The target is an isochorismatase-like domain-containing protein from Lactiplantibacillus fabifermentans.

Target sequence: MKLEKAALVIIDVQAGAQFLNRHVYHADADYFTTVVQHNQQLVANFEHRNWPIFIVTVHPKVFPAFVNQRFAKSLLMTAGLKHVHYVAKTSPSAFSQPTFMTKLHELGVEKLIMTGFTTNNGVAKTVADAEINGFDTTVVTDATVAKSAAVQAQILPQFTELATTAEILAAPRNN

Starting minibinder sequence: NEERLKDKAQQVAAALYFANDDDEDSREAMRDFIIELLSDLSESELERFRYLLRKYFGKFFKEFPEFADFLDDVYDELEA

In silico complex, binder last:
């Protein structure tokens, strides 16, 4: 795999996702932790390569600030990084925030490396919008998490292109 | 105590907002979570919880009145 004009797009890796995984869906907490760790590795890799990173989080305007401090907090360490762009959204697709597509175009991005929570909702809906808007997408299998392992296995084959975290970390750039 | 009920209100609001994926499985998981979370409350604690929920999340329920209707059904089930 070769990456050209790629951006990392991390969907909703935030405290609210951890809450849902553990307490609402009763999903595999060890796998969720692994997904967070893989996302942190991808952030470091893209930062080192000077490639764009989009941290997408849900910040419900209807919640008091103390609730958002609890649930909208990103689980990723990004302080001081130079290539991180923050996108705050209120619906599943990151493209619901018009500034996201504007920034992608300003940076000359053509390919989205898709990660995050959930594979079957926010990730899938962002992939669909990206393809409608002419972007190539690659979903990172072990950097995404669905509401259950069964749903993860069901949804992944429906994406056009898949890669592992290791494959993305090792991927050279096309000119 | 007051802090325990406030914590439960935050969890209910988060479940309502984030787990509502417009599919039956997600709605049922959310409903089961909320019922279990509130199942240990006494009648007076449940009344206090409902007050705290309205106090802190009034704007939320104004924007999403269907969640208030959903919770009325949950309260009926808890009292059954």
């Amino acid at each position: 795999m070769k990456l050209e004009k790629a951006a990392l797009v991390i969907i909703d890796v935030q405290a609210g996702a951890q809450f849902l995984n553990r307490h609402v869906y009763h999903a595999d907490a060890d796998y969720f932790t692994t997904v967070v760790q893989h996302n942190q590795q991808l952030v470091a890799n893209f930062e080192h390569r000077n490639w764009p990173i989009f941290i997408v989080t849900v910040h419900p305007k209807v919640f008091p600030a103390f609730v958002n401090q609890r649930f909208a907090k990103s689980l990723l360490m990004t302080a001081g990084l130079k290539h991180v762009h923050y996108v705050a959204k209120t619906s599943p697709s990151a493209f619901s925030q018009p500034t996201f597509m504007t920034k992608l175009h300003e940076l000359g991005v053509e390919k989205l490396i898709m990660t995050g929570f959930t594979t079957n909702n926010g990730v899938a809906k962002t992939v669909a919008d990206a393809e409608i808007n002419g972007f190539d997408t690659t979903v990172v299998t072990d950097a995404t998490v669905a509401k259950s392992a069964a749903v993860q296995a069901q949804i992944l084959p429906q994406f056009t292109e898949l890669a592992t975290t290791a494959e993305i970390l090792a991927a050279p750039r096309n000119n | 105590n007051e802090e325990r009920l406030k914590d439960k209100a935050q969890q209910v609001a988060a479940a309502l907002y984030f787990a509502n994926d417009d599919d039956e499985d997600s709605r049922e998981a959310m409903r089961d979570f909320i019922i279990e979370l509130l199942s240990d409350l006494s009648e007076s604690e449940l009344e206090r919880f409902r007050y705290l929920l309205r106090k802190y999340f009034g704007k939320f329920f104004k924007e999403f009145p269907e969640f208030a209707d959903f919770l009325d059904d949950v309260y009926d089930e808890l009292e059954a």

Every structure and outcome here was computed, so "better" and "worse" refer to predictions, not measured affinities.

What Q10N/A14S/Y17W produced was far weaker predicted binding. In the starting binder's first helix, Q10 had touched the target's F66 and hydrogen-bonded to its R70, A14 had rested on target F19 and F71, and Y17 had covered target P60 and F63. The variant could not be placed reliably on the target, so no single swap could be blamed. The start remained the incumbent, the design to beat.

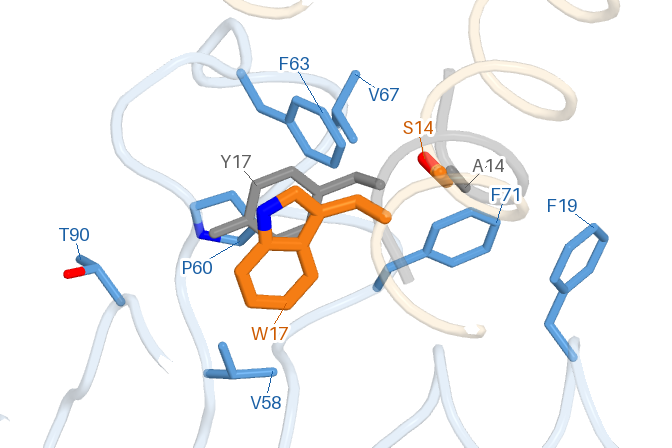
Y17W and A14S near target F19, P60, F63 and F71, with old side chains in gray, new ones in orange and target residues in blue. Each close-up shows one of several predicted models, with close polar atoms joined by dashes; only those that persist from model to model count as bonds in the text.

The consequence of F18K was greatly weakened binding in the prediction, and the swap was dropped. The binder's F18 had nestled among target L20, V58, P60 and F63. With lysine, no convincing complex emerged, probably because burying a charge among such greasy side chains is costly.

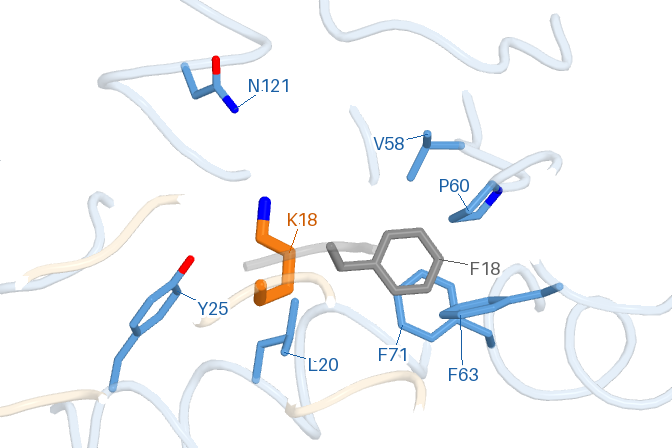
F18K beside target L20, V58, P60 and F63.

With A14Y, predicted binding improved greatly, and this design became the incumbent. The binder's small alanine had reached only target F19 and F71, whereas tyrosine also met G16, L20 and F63. The ring seems to have filled a hydrophobic hollow that alanine left mostly empty. Nearby, binder F57 picked up target F66, while binder Q10 lost its hydrogen bond to target R70 and binder A13 and F18 eased off target F63.

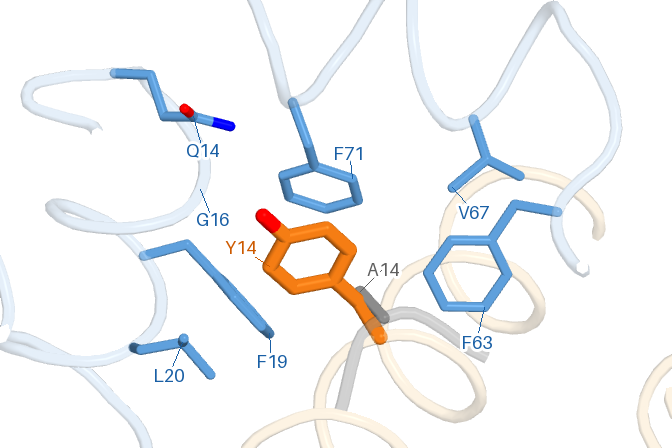
A14Y among target G16, F19, L20, F63 and F71.

The Y14W variant was predicted to bind about as well, so tyrosine stayed. Tryptophan kept the same neighbors, added target P60 and V67, and hydrogen-bonded to the backbone of target G16, although the salt bridge from binder D23 to target K147 disappeared. The hollow apparently accepted either large aromatic, with no net reward for extra bulk.

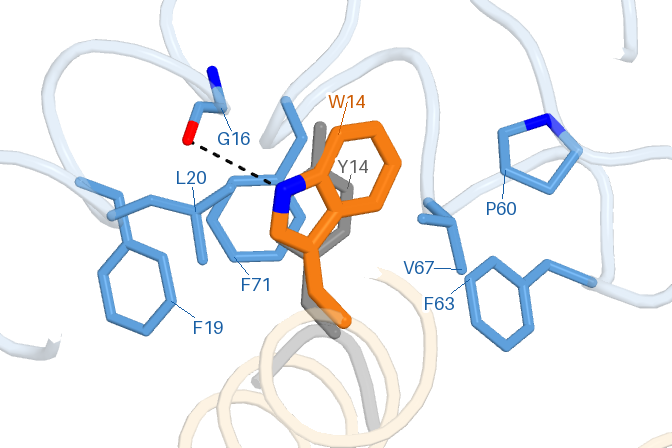
Y14W surrounded by target G16, F19, L20, P60, F63, V67 and F71.

For F64M, the computed verdict was an equivalent binder, and the incumbent held. Both side chains leaned on target V62 from a binder loop, suggesting that this contact did not need a ring.

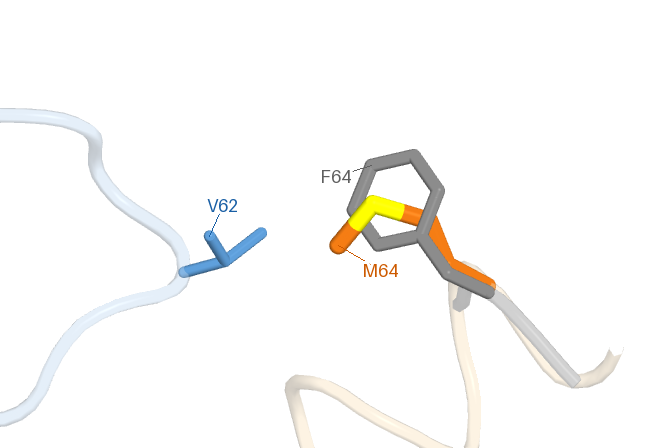
F64M next to target V62.

F33H gave weaker predicted binding and was set aside. From the binder's second helix, F33 had lain across target F19, H23 and V24. Histidine kept F19 and H23 but lost V24, and its more polar ring was probably a poorer match for this largely nonpolar patch.

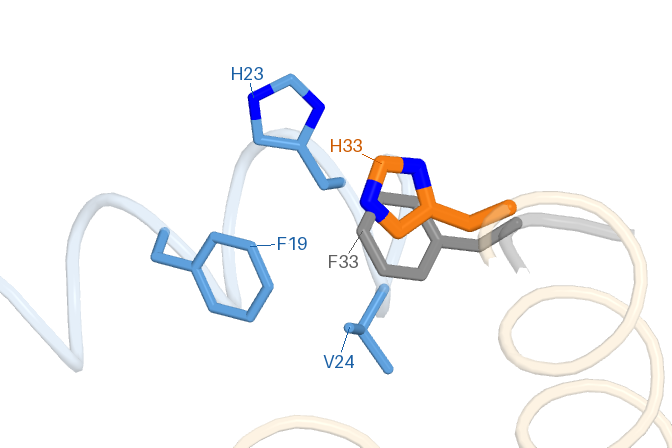
F33H facing target F19, H23 and V24.

The result of F60Q was preserved binding in the model, leaving the incumbent in place. In the binder's third helix, F60 had touched target V62 and F63. Glutamine kept only V62, and binder F57 slipped off target F66. Those lost contacts evidently counted for little.

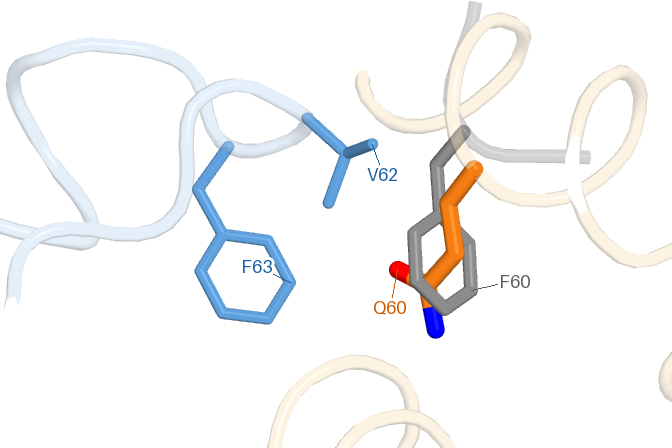
F60Q beside target V62 and F63.

Under A13W/A15M/F60V, predicted binding suffered, and none of the swaps was kept. Binder W13 merely grazed target F63, as alanine had, while M15 added target V24 to an existing contact with F19. Binder D22 also gained a hydrogen bond to target Y25. Binder V60 gave up target F63, and binder F57 lost target F66, but the harmless F60Q had shown the same losses, so the contacts did not explain the decline.

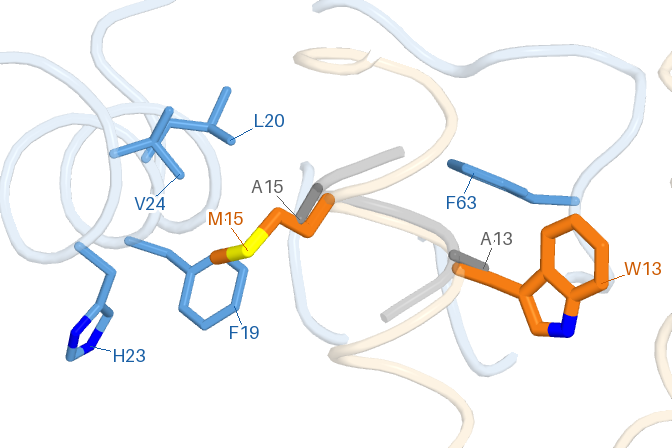
A15M and A13W near target F19, V24 and F63.

The A13D/D21Q/Y56W variant bound about as well in the prediction and was not adopted. Binder position 13 still only brushed target F63. Binder Q21 lost the aspartate's salt bridge to target K147, and W56 lost the tyrosine's hold on target F66. Meanwhile, binder D7 and Q10 gained hydrogen bonds to target R70, and binder D22 settled against target K147, so gains may have offset losses.

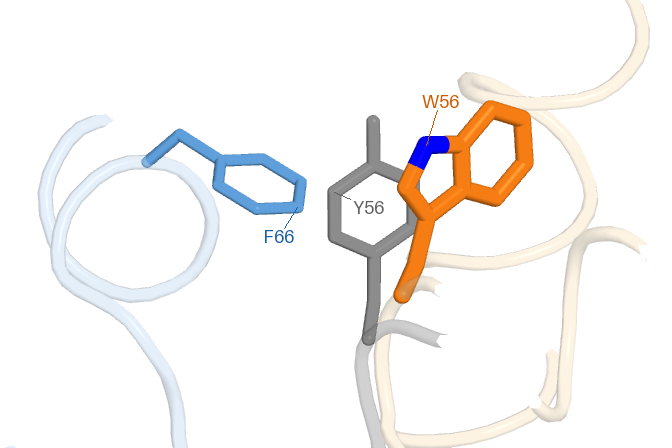
Y56W near target F66.

For Y17F/D23E/F64E, the predicted verdict was an impaired binder, and the incumbent stood. Binder F17 still covered target P60, V62 and F63, and E23 still paired with target K147. The visible loss was at binder position 64, where glutamate let go of target V62. A charge beside that valine is a plausible culprit, though the swap was never tested alone.

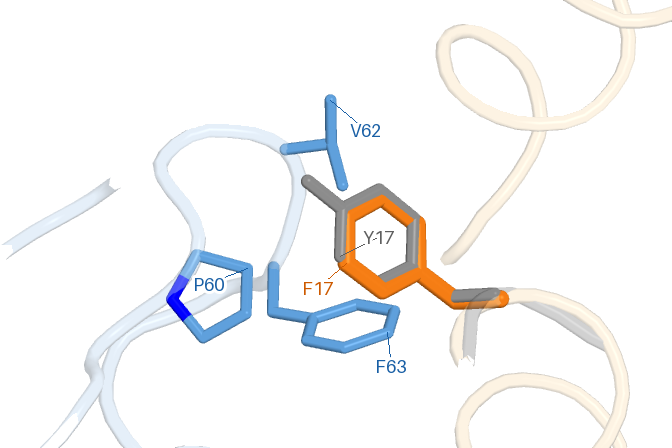
Y17F against target P60, V62 and F63.

What came of Q11L/A13W/F18I was far weaker predicted binding, and the design was discarded. Binder Q11 had touched target F19, A13 had skimmed target F63, and F18 had sat against target L20, V58 and P60. The variant had no dependable placement on the target. Isoleucine's branching may have fitted poorly at position 18, but the accompanying swaps could equally have been responsible.

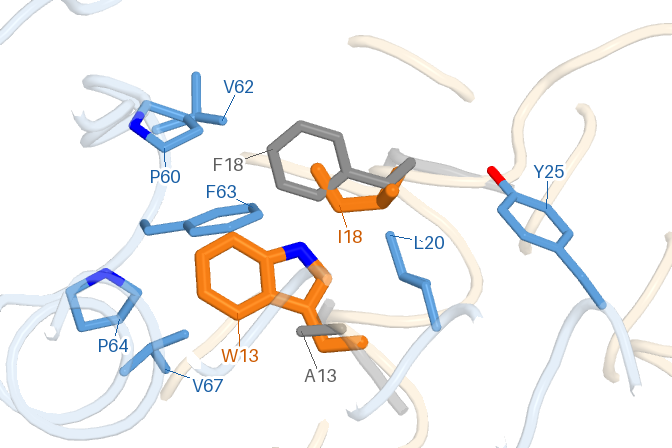
F18I and A13W near target L20, P60 and F63.

The consequence of F33Q/Y56F/F57K was sharply weakened binding in the model, so these swaps were dropped too. Binder Q33 left target F19 and V24, staying against H23 and hydrogen-bonding to that residue's backbone and to target H26. Binder K57 abandoned target P64, F66 and V67, although binder F56 now covered them, and binder D23 lost its salt bridge. Trading hydrophobic rings for polar side chains probably cost more than the new contacts repaid.

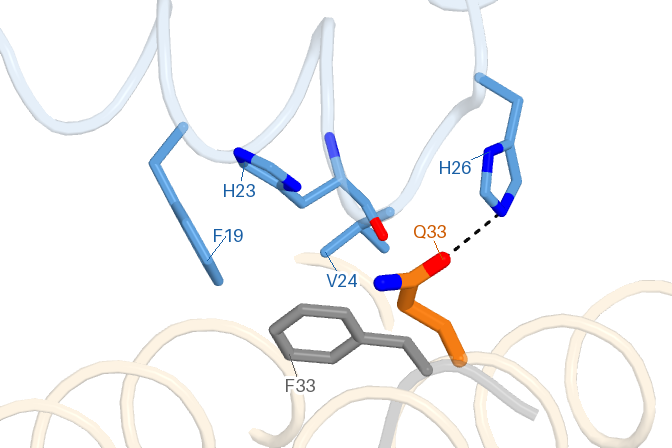
F33Q beside target F19, H23, V24 and H26.

With F33L, predicted binding was essentially unaffected, and phenylalanine stayed. Like histidine earlier, leucine kept target F19 and H23 and lost V24. This time, however, binder A29 took up V24, and binder D22 and S26 engaged target Y25. The comparison suggests that nonpolar character mattered more than a ring at position 33, perhaps helped by these neighbors.

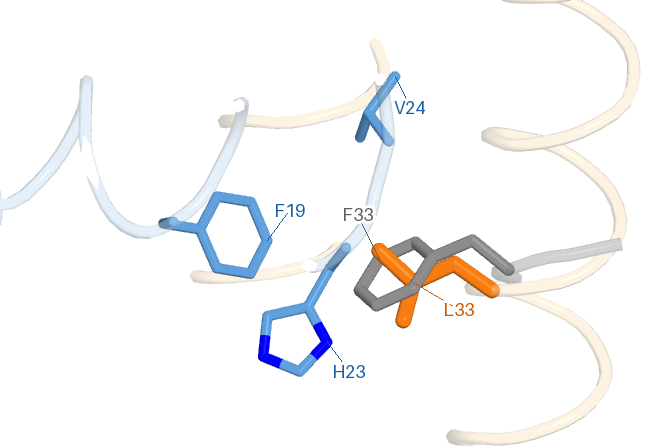
F33L facing target F19, H23 and V24.

The A19L variant was predicted to bind worse and was not carried forward. The binder's A19 had sat in a loop, just within reach of target L20, V24 and Y25. Leucine made no lasting contact, and binder D23 lost its salt bridge to target K147. Y14W had lost that bridge without penalty, so the cause was unclear, though the larger side chain may have disturbed the loop.

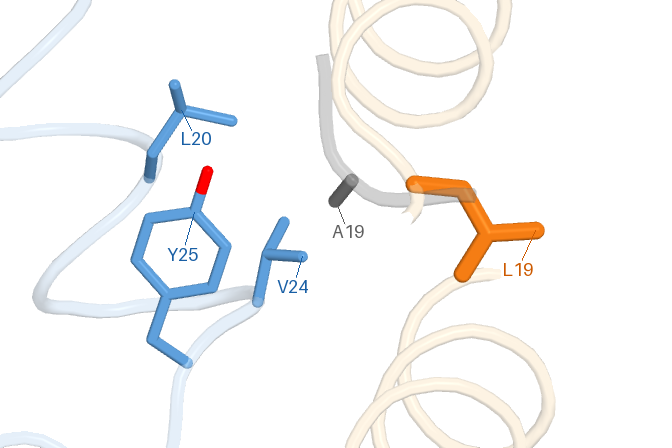
A19L near target L20, V24 and Y25.

For S26R, the computed verdict was an equivalent binder, and the incumbent remained. The binder's serine had only skirted target K147. Arginine lay against target Y25 and hydrogen-bonded to the backbones of both Y25 and K147, but the salt bridge from binder D23 went missing. It looked like an even exchange of polar contacts.

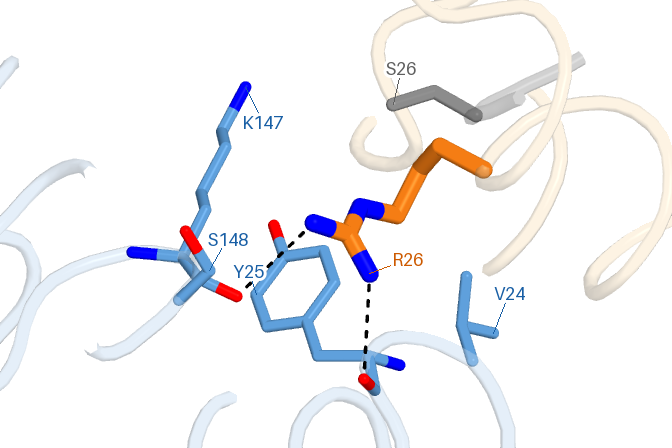
S26R beside target Y25 and K147.

What Q10A/Q11E/F18M produced was tighter predicted binding, making it the new incumbent. Binder E11 kept target F19 and formed a salt bridge with target R70, which binder D7 relinquished. Binder A10 only lightly touched target F66, V67 and F71, where glutamine had pressed against those residues and R70. Binder M18 kept target L20 but released V58 and P60, remaining nonpolar where lysine had fared badly. The new charge pair is an appealing explanation, but no swap was isolated.

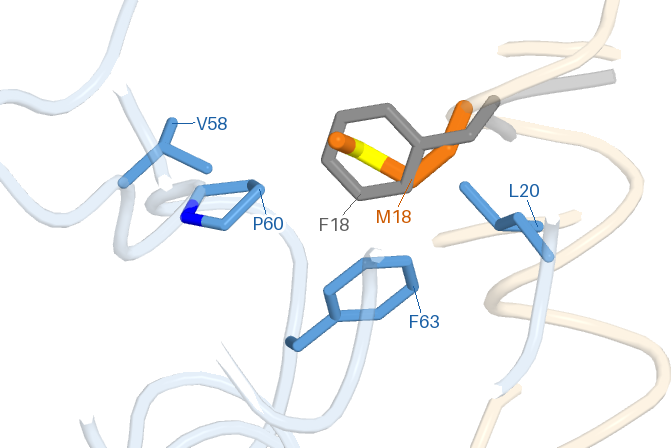
F18M near target L20, V58, P60 and F63.

The result of E11N/Y56P/E63D was weakened predicted binding, so the incumbent held. Binder N11 still touched target F19 but had a hydrogen bond to target R70 in place of the salt bridge, which returned to binder D7. Binder P56 lost target F66 and scarcely reached P64, and binder D63 lost a faint contact with target V62. Proline tends to disrupt helices, so damage to the third helix was as plausible a cause as the lost charge.

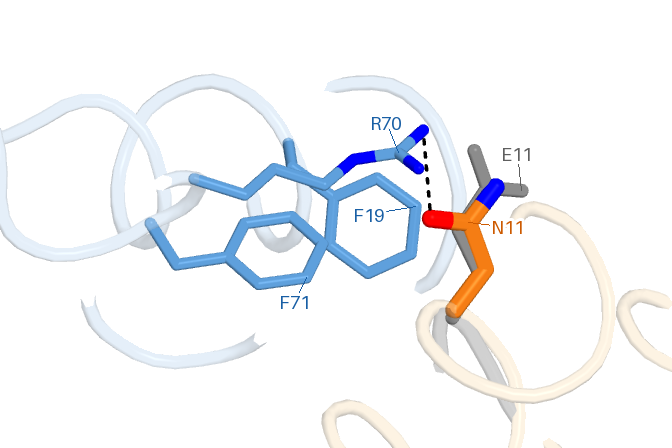
E11N beside target F19, R70 and F71.

The best design overall carried Q10A/Q11E/A14Y/F18M. It was predicted to bind far better than the start, with a confidently modelled interface.

Final sequence: NEERLKDKAAEVAYALYMANDDDEDSREAMRDFIIELLSDLSESELERFRYLLRKYFGKFFKEFPEFADFLDDVYDELEA

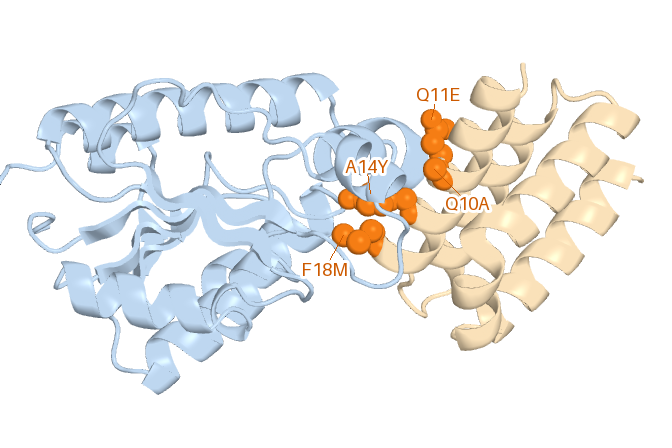
The final complex, with the target in pale blue, the binder in pale orange and side chains that differ from the start as orange spheres.

The predictions favor a binder that covers this target's hydrophobic surface. The clearest preference is for a large aromatic, tyrosine or tryptophan, at binder position 14, among target G16, F19, L20, F63 and F71. They also favor phenylalanine or methionine at binder position 18, against target L20, and phenylalanine or leucine at 33, against target F19 and H23. Binder Y17 and F57 extend the cover over target P60, F63, P64, F66 and V67, though neither was changed alone.

Around that core, the best design pairs acidic side chains with the target's positive charges: binder E11 with R70, and binder D21 and D23 with K147. The K147 bridges appear individually expendable. Binder positions 26 and 60 tolerate arginine and glutamine respectively, and 64 accepts methionine.

The predictions argue against lysine at binder position 18, polar side chains at 33 and leucine in place of the loop's A19. More tentatively, since these came only in combinations, they discourage tryptophan at 13, proline at 56 and charges at 57 or 64.